The target is a four-helix bundle copper-binding protein from Bacteroidota.

Target sequence: MDYIKKCIEACYDCAAECENCATESLFEEQSKMLTKCILLTRECSVICTATARILSIGADNFQMLCKACENLCELCAEECGKHADMQHCKKCFEACRNAAESCRKIIIEDNL

Starting binder sequence: SRADALRRLQRLILREGEDDPELRRVAESTIEDQLREPRNRARFLERAKRQPPAEEMVEAIEEFAAQ

Predicted starting complex, target first:
Amino acid sequence: MDYIKKCIEACYDCAAECENCATESLFEEQSKMLTKCILLTRECSVICTATARILSIGADNFQMLCKACENLCELCAEECGKHADMQHCKKCFEACRNAAESCRKIIIEDNL
Amino acid sequence: SRADALRRLQRLILREGEDDPELRRVAESTIEDQLREPRNRARFLERAKRQPPAEEMVEAIEEFAAQ
Repeated sequence: MDYIKKCIEACYDCAAECENCATESLFEEQSKMLTKCILLTRECSVICTATARILSIGADNFQMLCKACENLCELCAEECGKHADMQHCKKCFEACRNAAESCRKIIIEDNL
Repeated sequence: SRADALRRLQRLILREGEDDPELRRVAESTIEDQLREPRNRARFLERAKRQPPAEEMVEAIEEFAAQ
């Protein structure tokens, strides 16, 4: 399986889920409790989009970005997971975990 | 004005009487960011239509976009 293509897809999917989650969270009655989630999902969307685009170019200089993306996706997943009773947070949690795992795979394979 | 539309949207979306400064700051920047990017704006608009006061929110979104 092409782990680079898988990472690109996971990152674009994660970015989309994060943007949706940020919007849905604003409209929740519990929006005050989702303040951190809103901010982290927006941050994660930005880094995932950039990562997917850099990898799509076939760039040589992707390692620092992939590591940052992995770390931010993990933070976002941790926060969204606290609110997984809401479907948009659960979907975002799962997408962020998948993107983080895909970024880690790229980093590991590049070191070989 | 764009700022007036944004403040109106914030009041319409957040719970009545909500005055948590962190939530208000994050909400204001999030609404503005979502409305600037066309795909995010379209999603935001469709979500706004599902909840009262939908007409007022749609009006404010369109005012923001027209600036």

All structures here are computed, so read every effect on binding as a prediction rather than a measurement.

## Round 1

Problem: Determine whether predicted binding rises after I13L/R15A/I31F in the starting binder.

Solution: No, it falls sharply. In the baseline, binder I13 on helix 1 rests against target L26 and F27, loop residue R15 against target E29, and I31 on helix 2 grazes target L26. The variant has no reliable modeled placement, so contacts cannot show which substitution is responsible. The starting design remains the baseline.

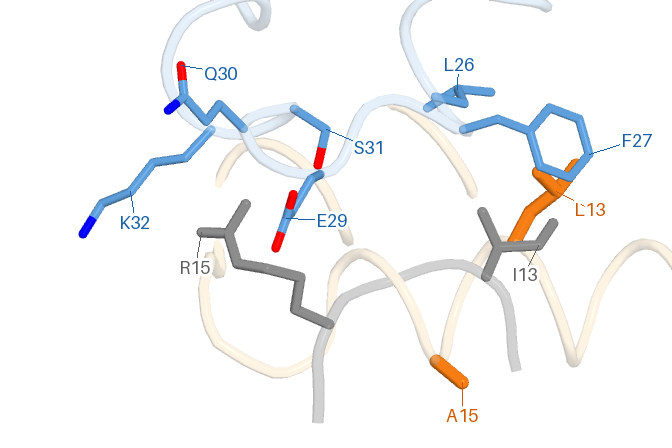
I13L and R15A near target L26, F27 and E29, with old side chains gray, new ones orange and target residues blue. The close-ups each come from a single predicted structure, whose polar contacts are dashed; only those that persist from model to model count as bonds in the text.

## Round 2

Problem: Is the target predicted to be bound less tightly after D20K/V26M/R47S?

Solution: Yes, much less tightly. Binder loop residue D20 ordinarily touches target K32, and V26 on helix 2 meets target T35 and I38. R47 on helix 3 lies along target T23, E24 and F27, forming a salt bridge with E24. Serine cannot keep that bridge, and lysine may repel target K32, but the variant's placement is too uncertain to check. The baseline stands.

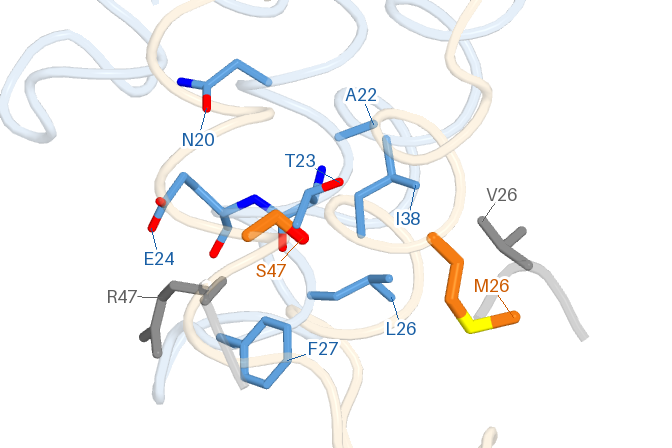
V26M and R47S laid onto the earlier pose, near target T23, E24, F27 and I38.

## Round 3

Problem: Rate D4E/G17N/Q51E as a modification to the binder's predicted binding.

Solution: Beneficial, most likely. Binder G17 has no lasting target contact, whereas N17 in this loop hydrogen-bonds to target S31 and the backbone of E29 and K32, nestling against Q30 through K32. Asparagine's amide both donates and accepts hydrogen bonds, which suits this polar stretch. Binder position 4 stays out of contact, and loop position 51 keeps touching target F27. N17 is the likeliest contributor, though it is not isolated. All three substitutions enter the baseline.

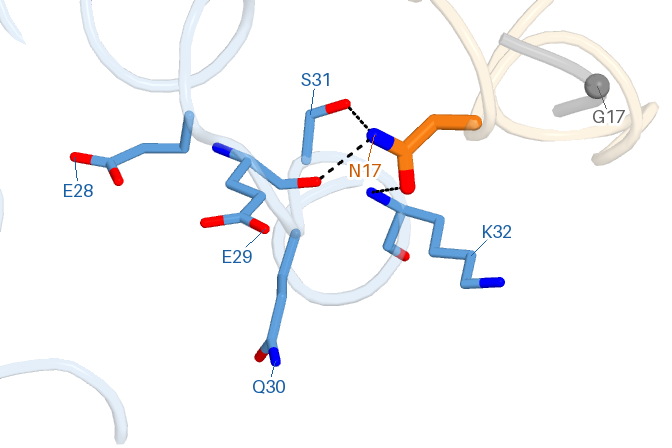
G17N beside target E28 through K32, with the old binder laid onto the new pose.

## Round 4

Problem: If the binder carried S29E/N40L, would its predicted binding get stronger?

Solution: No, it would stay about the same. On binder helix 2, position 29 trades a hydrogen bond with target R42 for a salt bridge. On helix 3, L40 sits more fully against target E19 than N40 does. Target E19 also gains a salt bridge to binder R39 but loses its hydrogen bond to binder Q34. These exchanges may cancel, and neither substitution is kept.

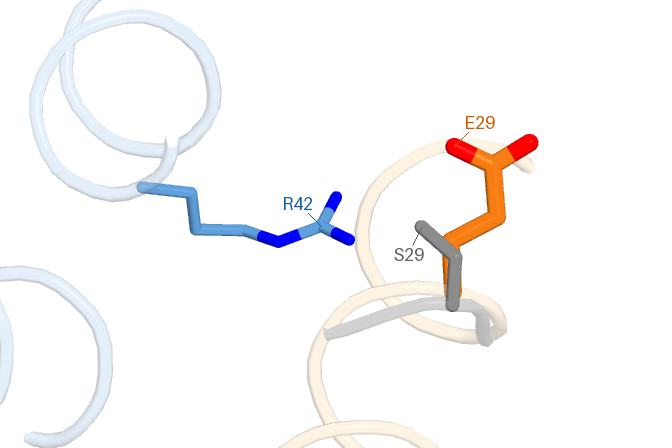
S29E beside target R42.

## Round 5

Problem: Would V26A/N40D/E51K be considered affinity-maturing in the model?

Solution: No, it erodes predicted affinity severely. The smaller binder A26 touches target I38 and L39 instead of T35 and I38. Binder D40 loses the faint contact with target E19, plausibly through charge repulsion, while K51 still meets target F27. The whole binder shifts, loosening N17 from target S31 and K32 and separating binder T30 from target I38. The baseline is unchanged.

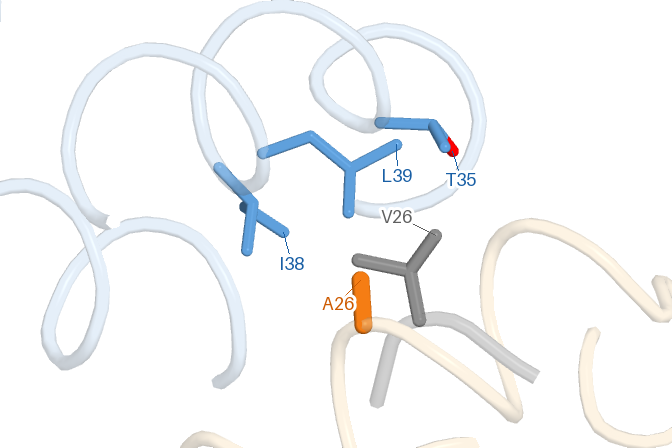
V26A near target T35, I38 and L39.

## Round 6

Problem: Does N17G/E51Q compromise predicted recognition of the target?

Solution: Yes, recognition is compromised. Without a side chain, binder position 17 loses its hold on target E29 through K32, while position 51 touches target F27 either way. Since the variant retains E4, that substitution alone seems insufficient for the gain in round 3. The baseline keeps N17 and E51.

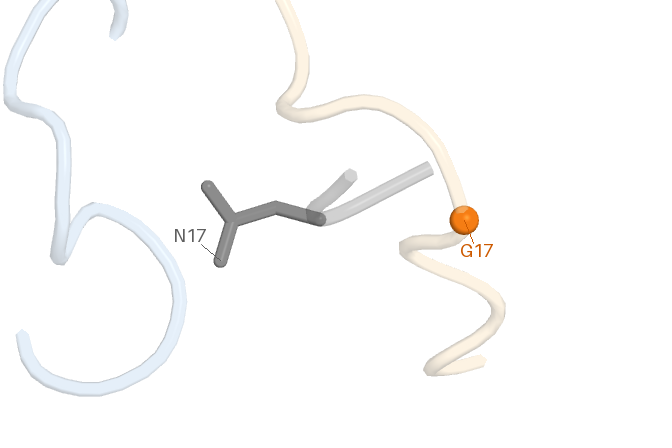
N17G with the old binder laid onto the new pose and no target residue close enough to draw.

## Round 7

Problem: Determine whether predicted binding rises after L14W/R43L.

Solution: No, it drops steeply. Binder L14 on helix 1 only brushes target L26 and S31. Tryptophan adds hydrogen bonds to target S31 and the L26 backbone, and leans on S31 and K32. However, binder N17 loses its bonds to target E29 and S31, suggesting that the large ring competes for the same site. On binder helix 3, L43 also gives up arginine's contact with target N20. Both substitutions are dropped.

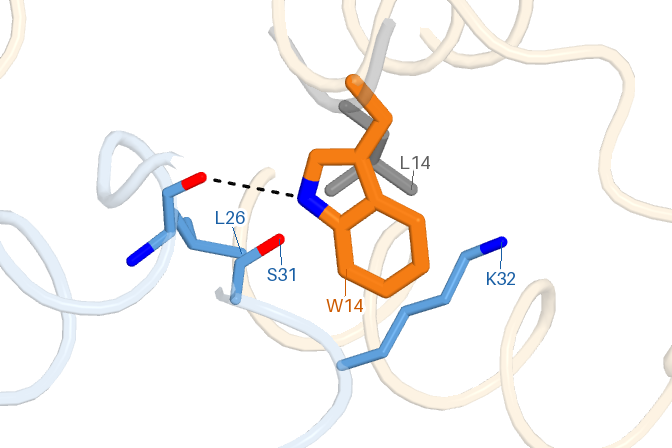
L14W near target L26, S31 and K32.

## Round 8

Problem: Is the target expected to be bound less tightly after T30M/F44Y?

Solution: Yes, far less tightly. Binder T30 on helix 2 fits against target L26, I38 and R42 and hydrogen-bonds to R42. Methionine, lacking a hydroxyl, loses that bond and exchanges target I38 for A22. Binder Y44 on helix 3 keeps phenylalanine's contacts with target T23 and F27. Binder L14 and I31 settle onto target L26, but binder V26 leaves target T35 and I38, and binder A48 leaves F27. Extra bulk may unseat helix 2. The baseline holds.

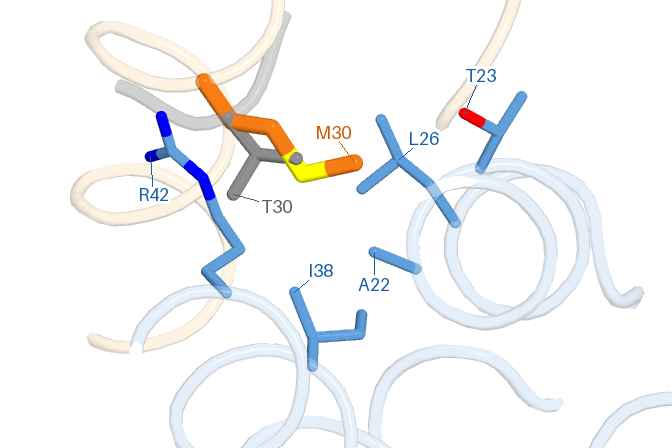
T30M among target A22, T23, L26, I38 and R42.

## Round 9

Problem: Rate L6V/I31L/N40L for its effect on predicted binding.

Solution: Most likely beneficial. Binder L31 sits against target L26, which isoleucine only skims, and binder L40 makes fuller contact with target E19. Binder Q34 gains a hydrogen bond to the target E19 backbone, although binder A48 leaves target F27. Position 6 on helix 1 stays off the interface. Since N40L brings no net gain alongside S29E in round 4, the leucine pairing at position 31 is a plausible, unproven explanation. All three join the baseline.

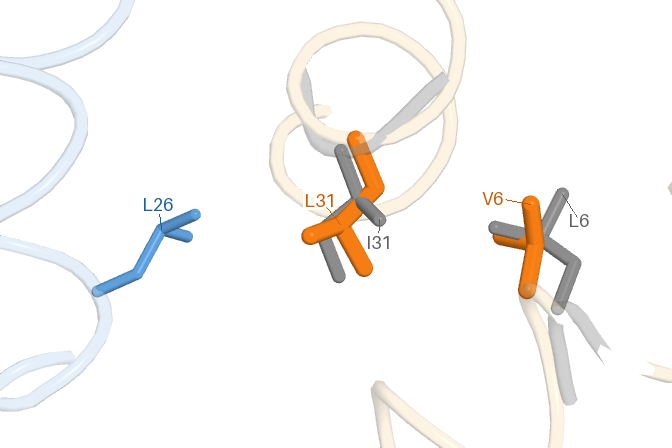
I31L and L6V, shown with target L26.

## Round 10

Problem: If the binder carried I13M/R15Y/Q34N, would its modeled binding get stronger?

Solution: No, it would weaken greatly. Binder M13 preserves the contacts with target L26 and F27, but Y15 loses arginine's light touch on target F27 and E29. On helix 2, the shorter N34 still bonds to target T23 but misses the E19 backbone. Although binder T30 gains target A22, N17 loses its bonds to target E29 and S31, and binder V26 leaves target T35. These scattered losses may add up, and nothing is carried forward.

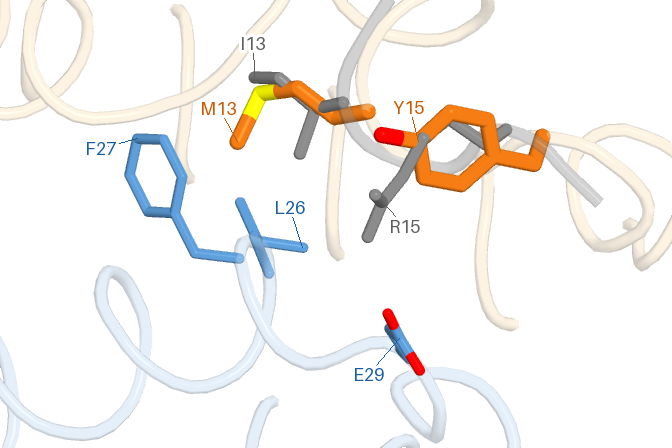
I13M and R15Y near target L26, F27 and E29.

## Round 11

Problem: Would the model class E22W/L23V as an affinity-maturing change?

Solution: No, predicted affinity erodes badly. Both positions lie on binder helix 2. W22 extends glutamate's contact with target T35 to K36, while the shorter V23 touches target K32 and T35 instead of S31 and K32. Binder E18 gains a salt bridge with target K32, yet binder I13 leaves target L26 and N17 loses its bonds to target E29 and S31. Leucine's reach may help seat the neighboring loop. The baseline is retained.

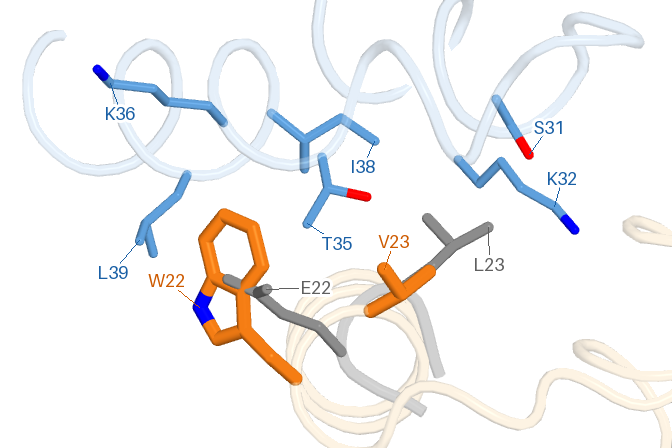
L23V and E22W near target S31, K32, T35 and K36.

## Round 12

Problem: Does F44L/P53G compromise recognition of the target in the model?

Solution: No, predicted recognition improves. Binder L44 keeps the hydrophobic contact with target F27 but gives up T23, and binder Q34 loses its bond to the target E19 backbone. Binder loop position 53 has no lasting target contact before or after. The contacts do not explain the gain, though a smaller side chain or more flexible loop might ease the fit. Both substitutions enter the baseline.

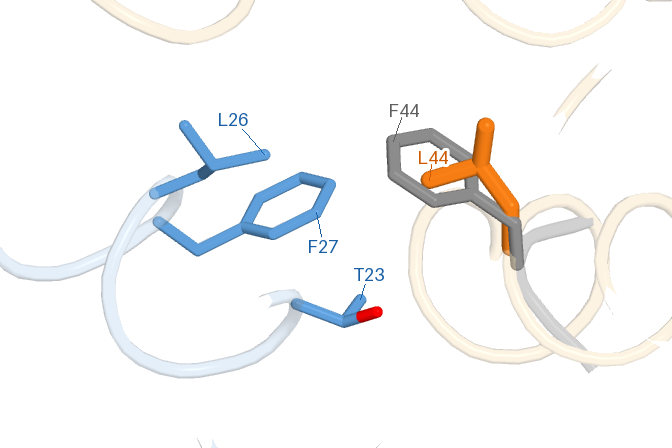
F44L near target T23, L26 and F27.

## Round 13

Problem: Determine whether computed binding rises after D20E/L23V/S29Y.

Solution: No, it falls a long way. Binder E20 still touches target K32, but V23 again trades target S31 for T35. The bulky Y29 loses serine's hydrogen bond to target R42 and finds no replacement. Binder N17 also lifts off target S31 and K32, and binder R47 lies less closely against target E24. Both ends of helix 2 appear disturbed, and the baseline stays.

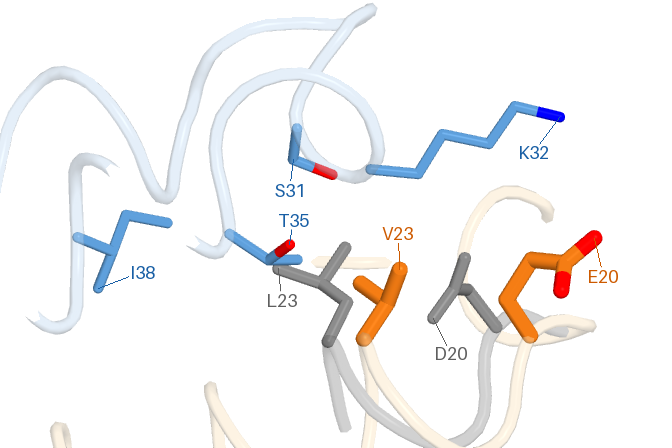
L23V and D20E near target S31, K32, T35 and I38.

## Round 14

Problem: Is the target predicted to be held less tightly after I13Q/L23I/Q34S?

Solution: Yes, by a wide margin. Polar binder Q13 swaps hydrophobic contact with target L26 and F27 for a hydrogen bond to the L26 backbone. Binder I23 keeps target K32 but loses S31, and S34 seems too short to bond with target T23. Binder N17 loses much of its grip too. New contacts from binder R43 to target E19 and T23, and from binder A48 to target F27, apparently cannot compensate. The variant is set aside.

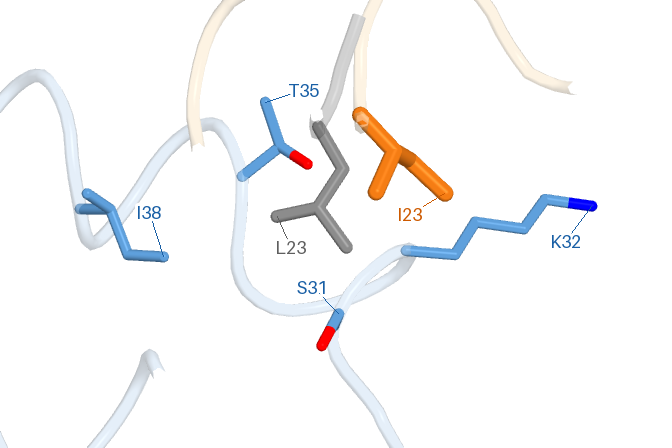
L23I near target S31, K32, T35 and I38.

## Round 15

Problem: Rate N17A/E22I as a modification to modeled binding.

Solution: Very harmful, most likely. Alanine lacks the amide that binder N17 offers to target S31 and the E29 backbone, while binder E22 has only a glancing contact with target T35 to lose. The variant cannot be placed reliably, so the roles of the two substitutions remain uncertain. The baseline is unchanged.

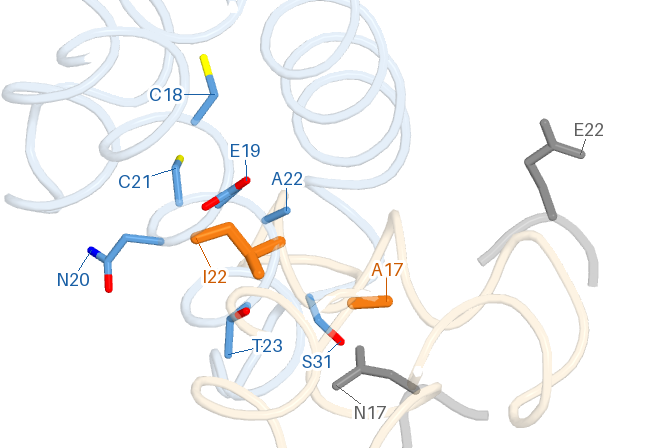
N17A and E22I laid onto the earlier pose, with target C18 through T23 and S31.

## Round 16

Problem: If the binder carried I13F/D19Q/S29Y, would binding be expected to get stronger?

Solution: No, it would be much weaker. Binder F13 keeps target L26 but loses F27. Neutral Q19 forfeits the binder loop's D19 salt bridge with target K32, and Y29 again fails to engage target R42. Binder D20 takes over the salt bridge and L23 gains target T35, but N17 loses its bonds to target E29 and S31. The loop may need more than charge pairing to stay seated. None of the substitutions is kept.

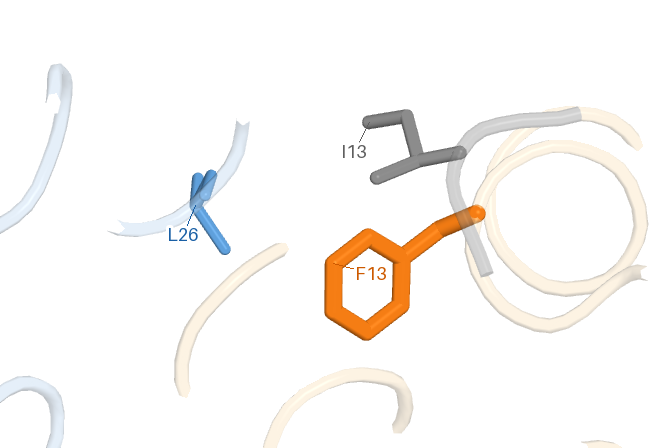
I13F beside target L26, with the old binder laid onto the new pose.

## Round 17

Problem: Would N17G/L40N/L44F be predicted to mature affinity?

Solution: No, it erodes predicted affinity. Binder G17 again abandons target E29, S31 and K32. Binder N40 still touches target E19, and F44 spreads across target T23, L26 and F27. Target E19 gains hydrogen bonds from binder Q34, but loses its salt bridge with binder R39 and sits near the like-charged binder D33. These losses probably outweigh the broader aromatic contact, and the baseline stands.

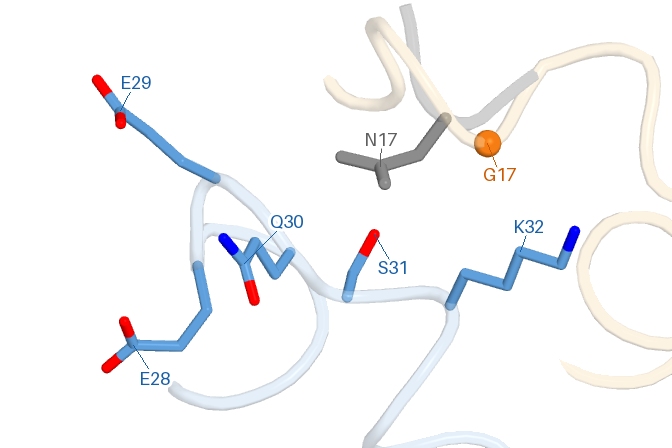
N17G beside target E28 through K32.

## Round 18

Problem: Does L23G/L31M/R43T compromise computed recognition of the target?

Solution: Yes, severely. Binder G23 leaves target S31 and K32 and only grazes T35, while M31 retains little of leucine's contact with target L26. Binder T43 touches target T23 but loses arginine's hydrogen bond to N20. Binder I13 also leaves target F27, and N17 loses its bond to the target E29 backbone. Thinner packing is a likely cause, and the baseline is kept.

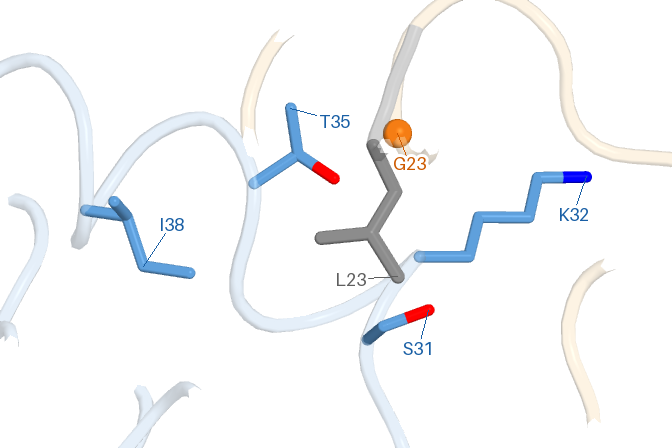
L23G near target S31, K32, T35 and I38.

## Round 19

Problem: Determine whether predicted binding rises after L31F/R47K.

Solution: No, it falls sharply. A rigid ring replaces binder L31 against target L26. Lysine keeps binder R47's charge but lacks the flat guanidinium group that may suit target E24 and F27. The model finds no dependable placement, as in the earlier rounds with F31 or a replacement for R47, so either could be responsible. The baseline stays.

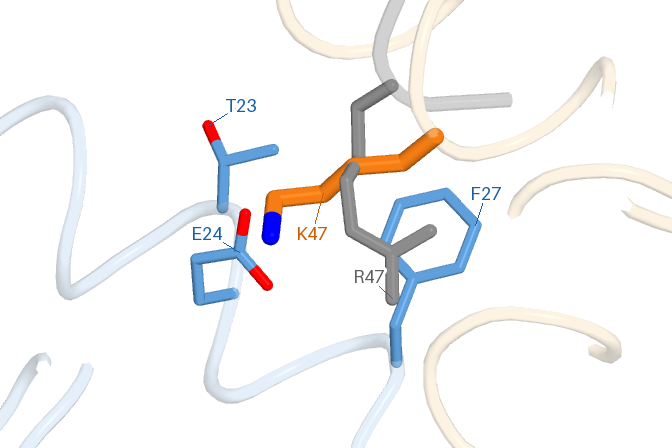
R47K laid onto the earlier pose, near target T23, E24 and F27.

## What the predictions favor

The best design is the baseline from round 12, carrying D4E/L6V/G17N/I31L/N40L/F44L/Q51E/P53G. It is predicted to bind far better than the start, with a confidently modeled interface.

Final binder sequence: SRAEAVRRLQRLILRENEDDPELRRVAESTLEDQLREPRLRARLLERAKREPGAEEMVEAIEEFAAQ

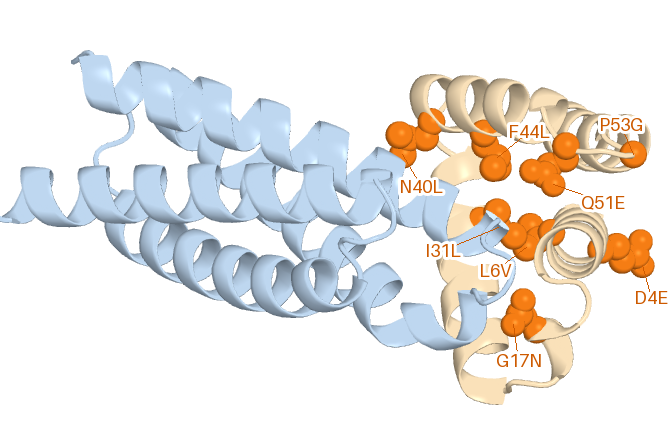
The final complex, with the target pale blue, the binder pale orange and side chains that differ from the start as orange spheres.

Because substitutions come in groups, preferences at single positions are inferences. The predictions favor covering target L26 and F27 with medium-sized aliphatic side chains at binder I13, L31 and L44, supported by M57 and E51. At target E29 through K32, they favor a hydrogen-bonding amide at binder N17, with L23 alongside and acidic D19 and D20 near the lysine. Binder V26 supplies a compact hydrophobic contact with target T35 and I38.

Around this core, the models favor polar and charged partners. Target R42 takes small hydroxyl side chains at binder S29 and T30 and an acid at D33, though glutamate at 29 appears tolerated. Target E24 pairs with binder R47 and R50, target E19 with binder R39 and L40, target N20 with binder R43, and target T23 with binder Q34.

The predictions disfavor variants that put aromatic bulk at binder positions 14, 29 or 31, or that replace I13, L23 or R47, even with similar residues. Many weaker variants also loosen binder N17, so new contacts are best avoided when they cost this loop its hold on the target.